# Editing an antibody Fv against an actinomycete glyoxalase

The target is a glyoxalase from Actinomycetes, possibly a single domain of the full protein. The site spans two helices and neighbouring loops, where acidic side chains lie among small nonpolar patches.

Target sequence: MAIGELHDVVFDCPDPDALAEFYRQLVGGEILDSDGHWTTLATPRGRVSFQRVDDYSPPKWPGQEHPQQIHLDVKVANLDESEPLVLELGATRLDGAPNGFRVYADPAGHPFCLVTS

Starting Fv: VH: EVQLVQSGAEVKKPGESLKISCKGSGYIYTLFAIGWVRQMPGKGLEWMGMIKLYNDKIYYSEKFKVQVTISADKSISTAYLQWSSLKASDTAMYYCARITVGVTVYFDYWGQGTLVTVSS VL: DIVMTQTPLSLSVTPGQPASISCRSSQSLLKSYGNAYLHWYLQKPGQSPQLLIYEVSNRFSGVPDRFSGSGSGTDFTLKISRVEAEDVGVYYCMQQSFESSTFGQGTKVEIK

This is the structural model for those sequences.
Amino acid sequence: MAIGELHDVVFDCPDPDALAEFYRQLVGGEILDSDGHWTTLATPRGRVSFQRVDDYSPPKWPGQEHPQQIHLDVKVANLDESEPLVLELGATRLDGAPNGFRVYADPAGHPFCLVTS
Amino acid sequence: EVQLVQSGAEVKKPGESLKISCKGSGYIYTLFAIGWVRQMPGKGLEWMGMIKLYNDKIYYSEKFKVQVTISADKSISTAYLQWSSLKASDTAMYYCARITVGVTVYFDYWGQGTLVTVSS
Amino acid sequence: DIVMTQTPLSLSVTPGQPASISCRSSQSLLKSYGNAYLHWYLQKPGQSPQLLIYEVSNRFSGVPDRFSGSGSGTDFTLKISRVEAEDVGVYYCMQQSFESSTFGQGTKVEIK
């Protein structure tokens, strides 16, 4: 028996409402509990929340100097069709290899992957 | 491509109201912010304030926060700058500009400007 | 309430010669990491402003490499290594945050 339940996954960012809107358009859902320091996105698959960090420093990709410690995989039907859509949202492509996944940075610099499996 | 198109020049009398517009196109409007900048004749640029389109929050420079109203209609991708009672000292060029909201924050695209002349 | 002060306010330059513009903030713009949110804009005669340099030293897309920025804390500099006729206009430094911004007074650059 588990001790508790997963409540949400939280991203640090400079502007919680801006990053929440990016992810709402990427994965869907409803924005809740926006108070200027914290915003929650209730997705069909769980809660993703955004916490304001003053003097924010994004992770750097690639490498271990300021590494990402966690990322999202976003399932899509087709990588080639999805890529222009995520770039229009403000993502930046981080790698160039189409090996069943592609790596992007969100507007706050967090790497995430598009995957087809 | 990204464009910001502002409403045309205005000639007004003191005490009249005015609402000028800034229409964005070529991007997803609700992912950005729009700022307003004043330039009085022969003078420099002054930041007036901004509206974040993703949360509707509005920020004003202390100088302007009781003088103008900033708003937007997201359904037509249009931001507004509004005076309830114009003064001759409001004679200026007014620019809107799109503000990035990622890792860094700056004005990346500017409107063409709206000249407002207030004279009796 | 951050005040941005530019010097000089006006500059006449012989074509092909260098130009340098200083900008000072009333408060430190130092970040723990990365560059300060200090930007440079150019307004050419009769045109809207345009971004030249963002975050102290990064040239915006399409900006010639004769433009460079430097500085930290409270003191910042824009340099033009060889002024050309198309570089005339008014240069503004600007500090920008997620909630507010301030321009300097501007520096008018002319060809003599």
């Amino acid at each position: 028996m588990a001790i508790g339940e997963l409540h949400d996954v939280v991203f640090d960012c400079p502007d919680p409402d801006a990053l929440a809107e990016f992810y709402r358009q990427l994965v869907g859902g409803e924005i809740l509990d926006s108070d200027g320091h914290w915003t929650t996105l209730a997705t069909p698959r769980g809660r993703v929340s955004f916490q304001r960090v003053d003097d924010y420093s994004p992770p750097k990709w690639p490498g271990q100097e300021h590494p990402q410690q966690i990322h999202l995989d976003v399932k899509v039907a087709n990588l080639d069709e999805s890529e222009p859509l995520v770039l229009e949202l403000g993502a930046t492509r981080l790698d160039g290899a189409p090996n069943g996944f592609r790596v992007y940075a969100d507007p706050a610099g967090h790497p995430f992957c598009l995957v087809t499996s | 491509e990204v464009q910001l198109v502002q409403s045309g020049a205005e000639v007004k009398k003191p005490g009249e109201s005015l609402k000028i517009s800034c229409k964005g196109s070529g991007y997803i409007y609700t992912l950005f912010a729009i700022g307003w900048v004043r330039q009085m004749p022969g003078k420099g640029l002054e930041w007036m304030g901004m509206i974040k389109l993703y949360n509707d929050k509005i920020y004003y420079s202390e100088k302007f926060k009781v003088q103008v109203t900033i708003s937007a209609d997201k359904s037509i991708s249009t931001a507004y700058l509004q005076w309830s009672s114009l003064k001759a000292s409001d004679t200026a060029m007014y620019y809107c500009a799109r503000i990035t909201v990622g890792v860094t924050v700056y004005f990346d695209y500017w409107g063409q400007g709206t000249l407002v002349t207030v004279s009796s | 309430d951050i005040v941005m002060t530019q010097t000089p306010l006006s500059l006449s330059v012989t074509p092909g010669q260098p130009a340098s513009i200083s900008c000072r903030s009333s408060q430190s713009l130092l970040k723990s990491y990365g560059n300060a949110y200090l930007h440079w804009y150019l307004q050419k005669p009769g045109q809207s402003p345009q971004l030249l340099i963002y975050e102290v030293s990064n040239r915006f897309s399409g900006v010639p490499d004769r433009f460079s920025g430097s500085g930290s804390g409270t003191d910042f500099t824009l340099k033009i290594s060889r002024v050309e006729a198309e570089d005339v206009g008014v240069y503004y430094c600007m500090q920008q945050s997620f909630e507010s911004s301030t321009f300097g007074q501007g520096t008018k650059v002319e060809i003599k």

Binder residues carry the prefix H: (heavy chain) or L: (light chain) and are numbered sequentially along each chain. Residues without a prefix belong to the target. At the start, CDR-H1 lies against Glu21, Glu88 and Leu89, and CDR-H2 covers the stretch from Asp15 to Glu21. CDR-H3 reaches Ala18, Pro58, Pro107 and Ala108, while the light chain meets Pro14, Arg52, Asp55 and Ser57.

All structures and outcomes are computed, not measured, and reflect how a prediction rates each interface. Each variant is made from, and compared with, the best design so far, called the baseline.

## L:Y33S

In CDR-L1, L:Tyr33 rests against Ser57. With serine in its place, the variant outperforms the start in silico and becomes the baseline. L:Ser33 only grazes Ser57, while H:Val101 gains contact with Asp15. Removing the ring may let the Fv settle more comfortably against this loop.

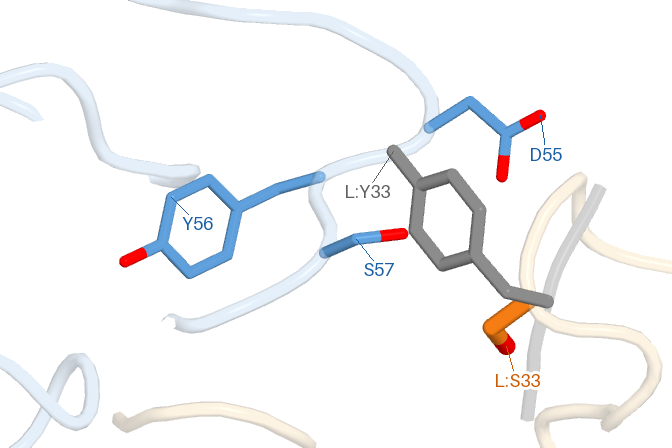
L:Y33S beside Asp55, Tyr56 and Ser57, with the old side chain gray, the new one orange and target residues blue. In every panel, a dashed line is a polar contact in that particular model; the description keeps to bonds found in a majority of the models.

## H:I28Y

H:Ile28 of CDR-H1 leans on Glu88. Tyrosine here makes a poorer predicted binder, so isoleucine stays. The ring reaches both Glu88 and Leu89, but H:Val101 loses Asp15 and L:Glu99 loses its salt bridge to the target's Arg52. The added bulk may shift the Fv at the expense of distant contacts.

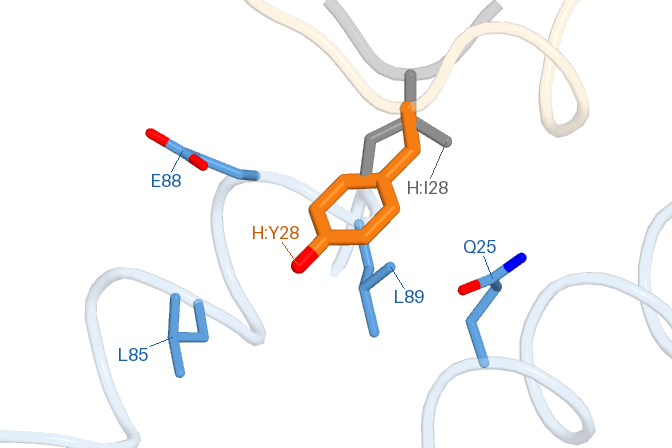
H:I28Y with Gln25, Leu85, Glu88 and Leu89.

## H:K52N

H:Lys52 in CDR-H2 forms a salt bridge with Asp15. On changing it to asparagine, the modelled interface deteriorates sharply, and the edit is dropped. The Fv can no longer be placed reliably, so its contacts are unknown. A short, neutral amide probably cannot replace the charge pair.

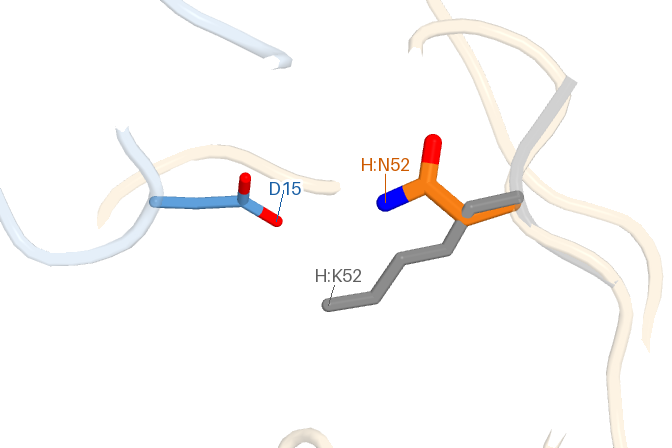
H:K52N near Asp15, with the variant laid onto the baseline's pose.

## H:Y54T

H:Tyr54, also in CDR-H2, hydrogen-bonds to Asp15 and lies across Asp15, Asp17, Ala18 and Glu21. The threonine variant is expected to be a much weaker binder and is set aside. No trustworthy binding arrangement emerges. Threonine keeps a hydroxyl but presumably lacks the reach and broad face of the ring.

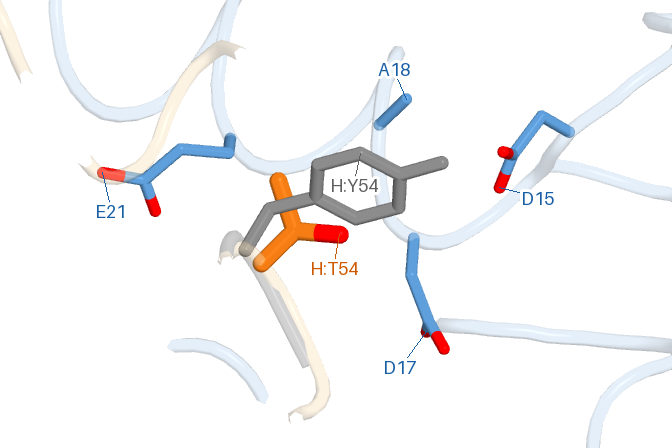
H:Y54T with Asp15, Asp17, Ala18 and Glu21.

## H:T30N

Asparagine replaces H:Thr30, a CDR-H1 residue that hydrogen-bonds to Glu21. Predicted binding is about the same, and the baseline stands. H:Asn30 only brushes Glu21, suggesting that the original hydrogen bond contributes little.

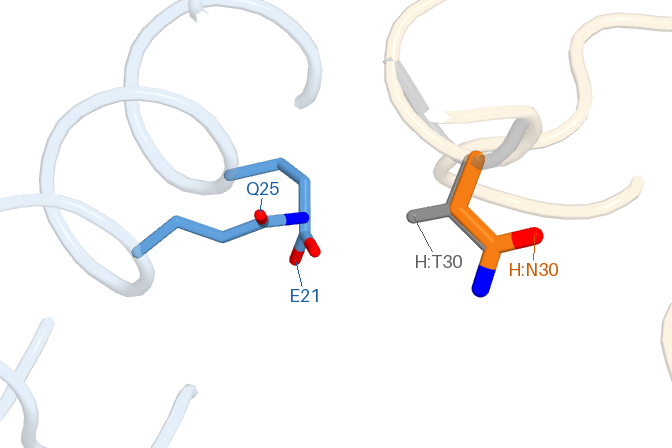
H:T30N beside Glu21 and Gln25.

## H:N55S

H:Asn55 in CDR-H2 sits against Asp17 and hydrogen-bonds to it. Serine performs about equally in silico and is not adopted. It still touches Asp17 but makes no hydrogen bond, and H:Val101 loses Asp15. The bond appears dispensable when the side chain stays small.

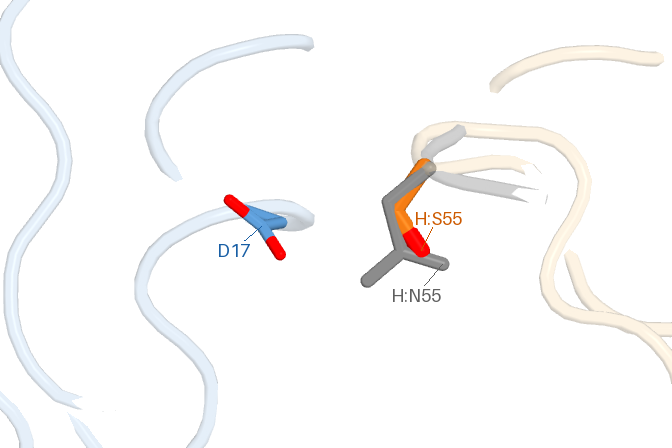
H:N55S beside Asp17.

## H:V103T

In CDR-H3, H:Val103 nestles against Pro58 and Ala108, with a backbone-to-backbone hydrogen bond to Pro107. Threonine leaves the modelled interface essentially level, so valine remains. All these contacts persist, probably because threonine has nearly the same branched shape and the bond needs no side-chain atoms.

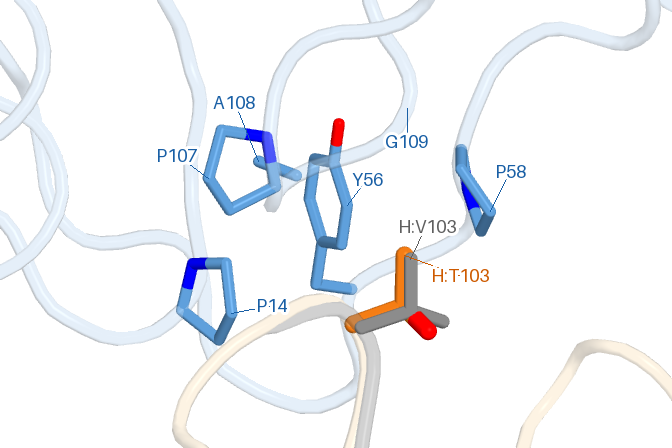
H:V103T among Tyr56, Pro58, Pro107 and Ala108.

## H:N55K

Lysine now replaces H:Asn55, the hydrogen-bond partner of Asp17. This variant is far inferior by the score and is discarded. H:Lys55 touches Asp17 with neither a hydrogen bond nor a salt bridge, and H:Val101 loses Asp15. Serine incurs the same losses harmlessly, so lysine's length or charge is the likelier problem.

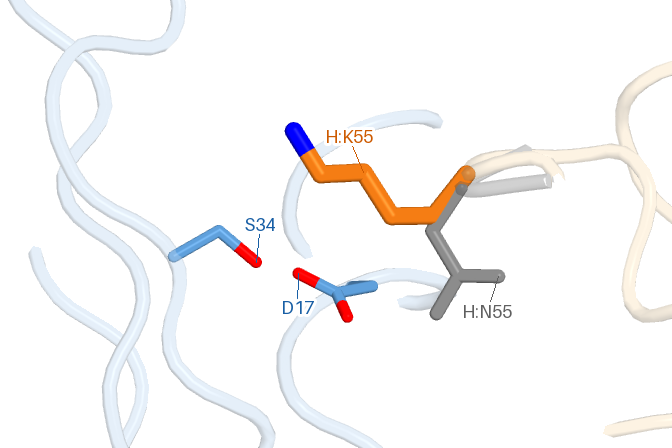
H:N55K with Asp17 and Ser34.

## L:S32R

L:Ser32 of CDR-L1 hydrogen-bonds to Asp55 through both backbone and side chain. Arginine underperforms in silico, and serine is retained. L:Arg32 keeps the backbone bond, lies against Asp55 and forms a salt bridge with it, so the contacts alone do not explain the decline. Immobilizing a long, flexible side chain may cost more than the charge pair returns.

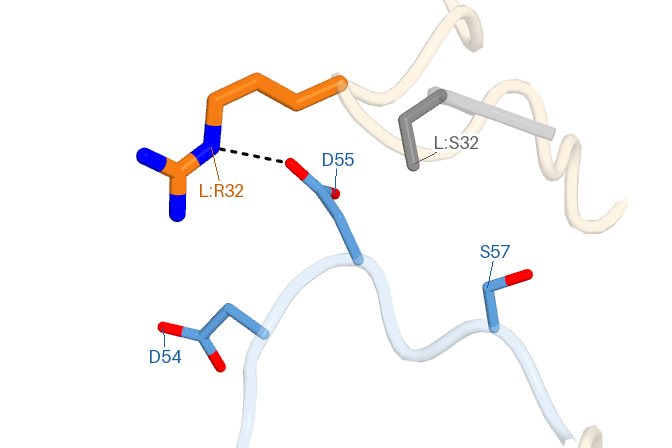
L:S32R near Asp54, Asp55 and Ser57.

## H:T30R/L:Y37P

Arginine replaces H:Thr30, which hydrogen-bonds to Glu21, and proline replaces L:Tyr37, a CDR-L1 residue with no lasting target contact. The modelled interface improves, and both edits enter the baseline.

H:Arg30 lies along Glu21 and forms a salt bridge with it, though it also approaches the positive Arg24. L:Pro37 makes no consistent contact. In CDR-H3, H:Val103 gains Tyr56, and H:Val101 trades Asp15 and Ala18 for Pro107. The charge pair may help, or proline may alter how the loops sit, but the two effects cannot be separated.

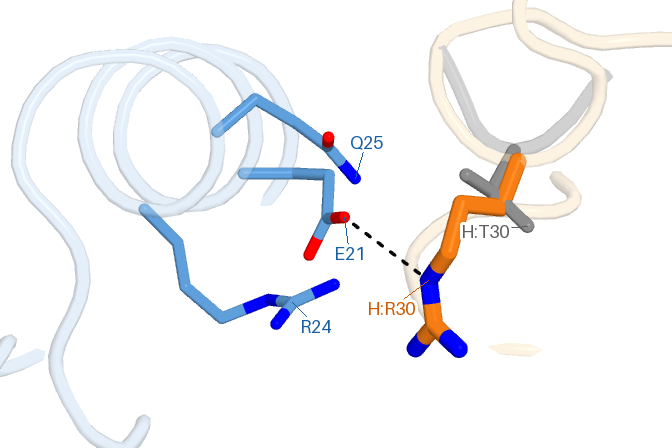
H:T30R with Glu21, Arg24 and Gln25.

## H:L31F/L:K31R

H:Leu31 in CDR-H1, which fits against Glu21, Gln25 and Leu89, becomes phenylalanine. L:Lys31 in CDR-L1, which skims Asp55, becomes arginine. The pair is expected to give a weaker binder, and neither edit is kept.

H:Phe31 exchanges Gln25 for Phe22, while L:Arg31 remains marginal. H:Arg30 loses its packing against Glu21, and L:Phe98 in CDR-L3 loses Asp15. The ring may crowd the helices, although either edit could be responsible.

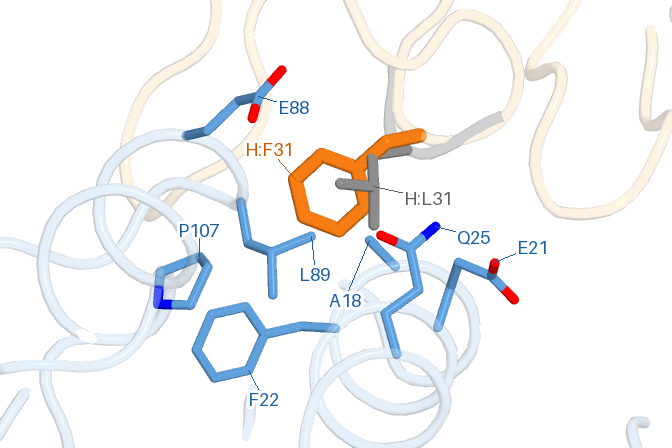
H:L31F among Glu21, Phe22, Gln25 and Leu89.

## H:N55R

H:Asn55, still hydrogen-bonded to Asp17, is changed to arginine. The result is a much poorer predicted binder, leaving the baseline unchanged. Like lysine, arginine touches Asp17 without a salt bridge. L:Ser33 gains a hydrogen bond to Ser57, and H:Val101 loses Pro107. Long, positive side chains seem ill suited here despite the neighbouring carboxylate.

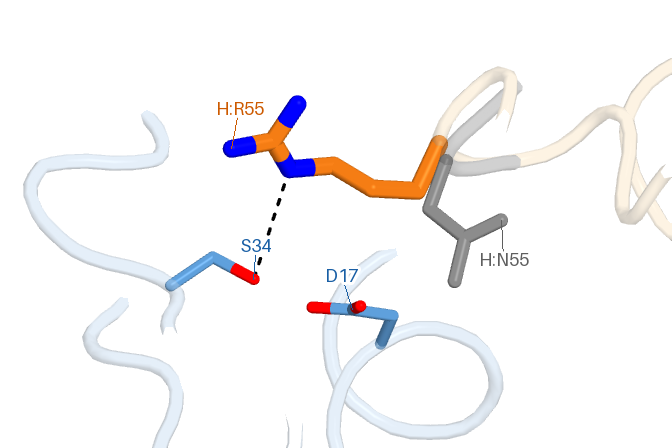
H:N55R with Asp17 and Ser34.

## H:G26S/H:I28Y

In CDR-H1, serine replaces H:Gly26, which scarcely reaches Glu88, and tyrosine replaces H:Ile28, which now contacts Glu88 and Leu89. The variant underperforms badly in silico and is not carried forward.

H:Ser26 hydrogen-bonds to Glu88, and H:Tyr28 adds Gln25. However, H:Arg30 loses its packing against Glu21, L:Phe98 loses Asp15, and H:Val101 swaps Pro107 for Ala18. Tyrosine was unfavourable alone on an earlier baseline, and losing glycine's flexibility may add strain.

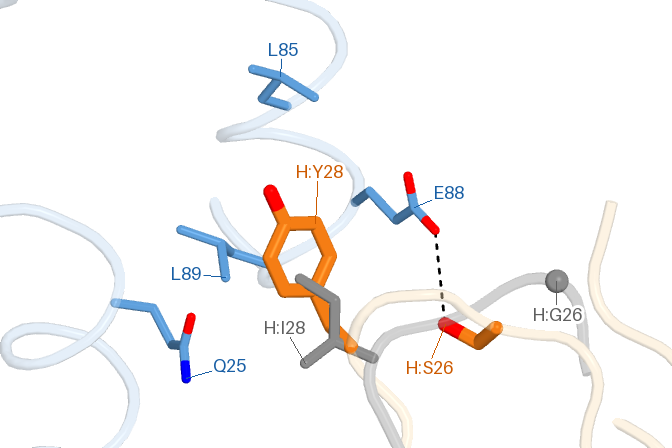
H:G26S/H:I28Y with Gln25, Leu85, Glu88 and Leu89.

## H:T100Y

H:Thr100 in CDR-H3 has no persistent contact with the target. The tyrosine variant is superior by the score and becomes the baseline.

H:Tyr100 rests on Gly90 and Pro107 and hydrogen-bonds to the Gly90 backbone. H:Leu31 gains Phe22, and H:Val101 returns from Pro107 to Asp15 and Ala18. Meanwhile, H:Ile28 loses Glu88 and H:Arg30 loses its salt bridge. The ring apparently spans a gap that threonine cannot, which outweighs those losses.

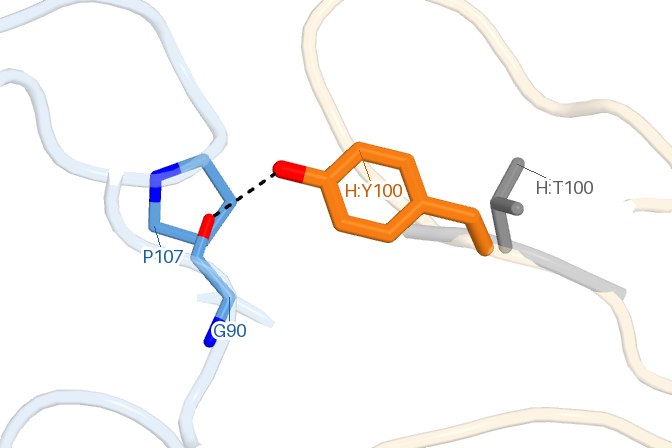
H:T100Y beside Gly90 and Pro107.

## H:L31W

H:Leu31 now contacts Glu21, Phe22, Gln25 and Leu89. With tryptophan there, the modelled interface deteriorates greatly, so leucine stays. The indole gives up Gln25 and reaches Pro107, which H:Tyr100 no longer touches. The two large rings may compete for space.

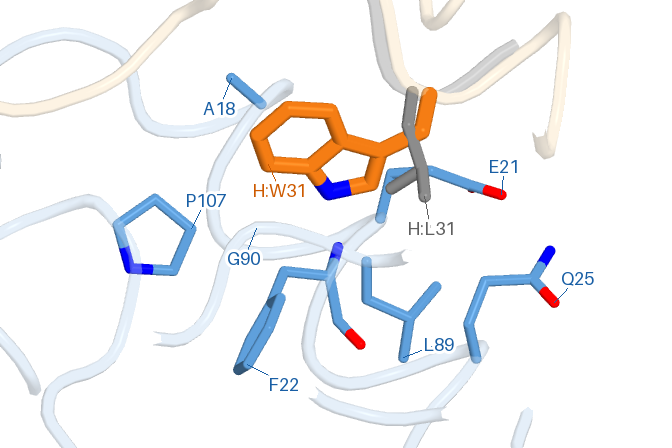
H:L31W among Glu21, Phe22, Gln25, Leu89 and Pro107.

## H:L31Y

Tyrosine replaces H:Leu31 against the same four target residues. This is a far poorer predicted binder, and the baseline holds. H:Tyr31 loses Gln25 but hydrogen-bonds to the Leu89 backbone, while H:Ile28 gains Leu89 and H:Arg30 recovers its salt bridge. Against that, H:Tyr100 loses Pro107, H:Val101 loses Asp15 and L:Phe98 loses Pro14. Every variant with a ring here sheds packing elsewhere, suggesting that leucine's size fits better.

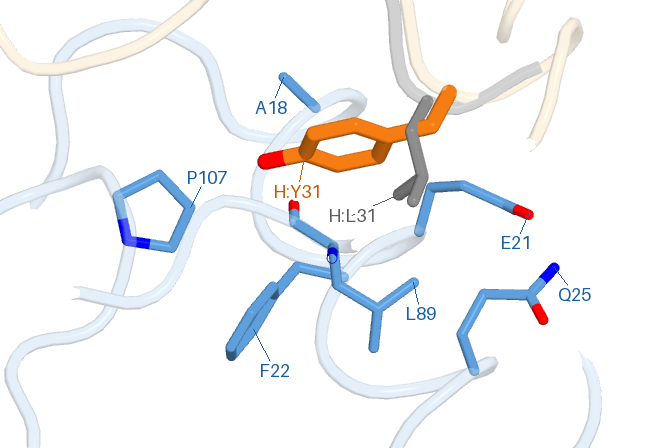
H:L31Y among Glu21, Phe22, Gln25, Leu89 and Pro107.

## The design with H:T30R/H:T100Y/L:Y33S/L:Y37P

The best design of the series carries these four edits. Its interface is confidently modelled, and it is expected to be a much stronger binder than the start.

Final Fv: VH: EVQLVQSGAEVKKPGESLKISCKGSGYIYRLFAIGWVRQMPGKGLEWMGMIKLYNDKIYYSEKFKVQVTISADKSISTAYLQWSSLKASDTAMYYCARIYVGVTVYFDYWGQGTLVTVSS VL: DIVMTQTPLSLSVTPGQPASISCRSSQSLLKSSGNAPLHWYLQKPGQSPQLLIYEVSNRFSGVPDRFSGSGSGTDFTLKISRVEAEDVGVYYCMQQSFESSTFGQGTKVEIK

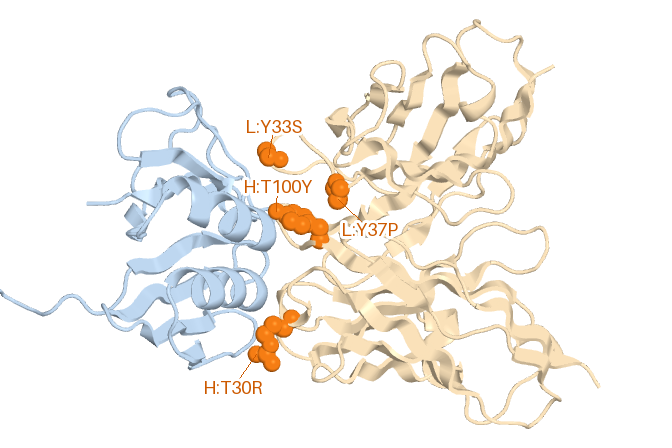
The final complex, with the target pale blue, the binder pale orange and side chains that differ from the start as orange spheres.

## What this target wants from a binder

The predictions favour a CDR-H2 anchor around Asp15, with H:Lys52 supplying a positive charge and H:Tyr54 a broad ring and a hydrogen bond. In CDR-H3, they favour H:Tyr100 reaching Gly90 and Pro107, with compact residues beside it: H:Val101 on Asp15 and Ala18, and valine or threonine at H:103 against Pro58 and Ala108.

Against the helices, the preferred residue at H:31 is a medium-sized aliphatic leucine. H:Arg30 is supported only in combination with L:Pro37. On the light chain, small serines at L:32 and L:33 suit the loop bearing Asp55 and Ser57, while L:Phe98 covers Pro14 and Asp15.

The predictions disfavour shortening H:Lys52 or H:Tyr54, tyrosine at H:28, aromatic rings at H:31, and arginine at L:32. Position H:55 accepts asparagine or serine but fares poorly with lysine or arginine. A nearby acidic residue is therefore not enough reason to add a positive charge, and any new contact must be weighed against what it displaces elsewhere.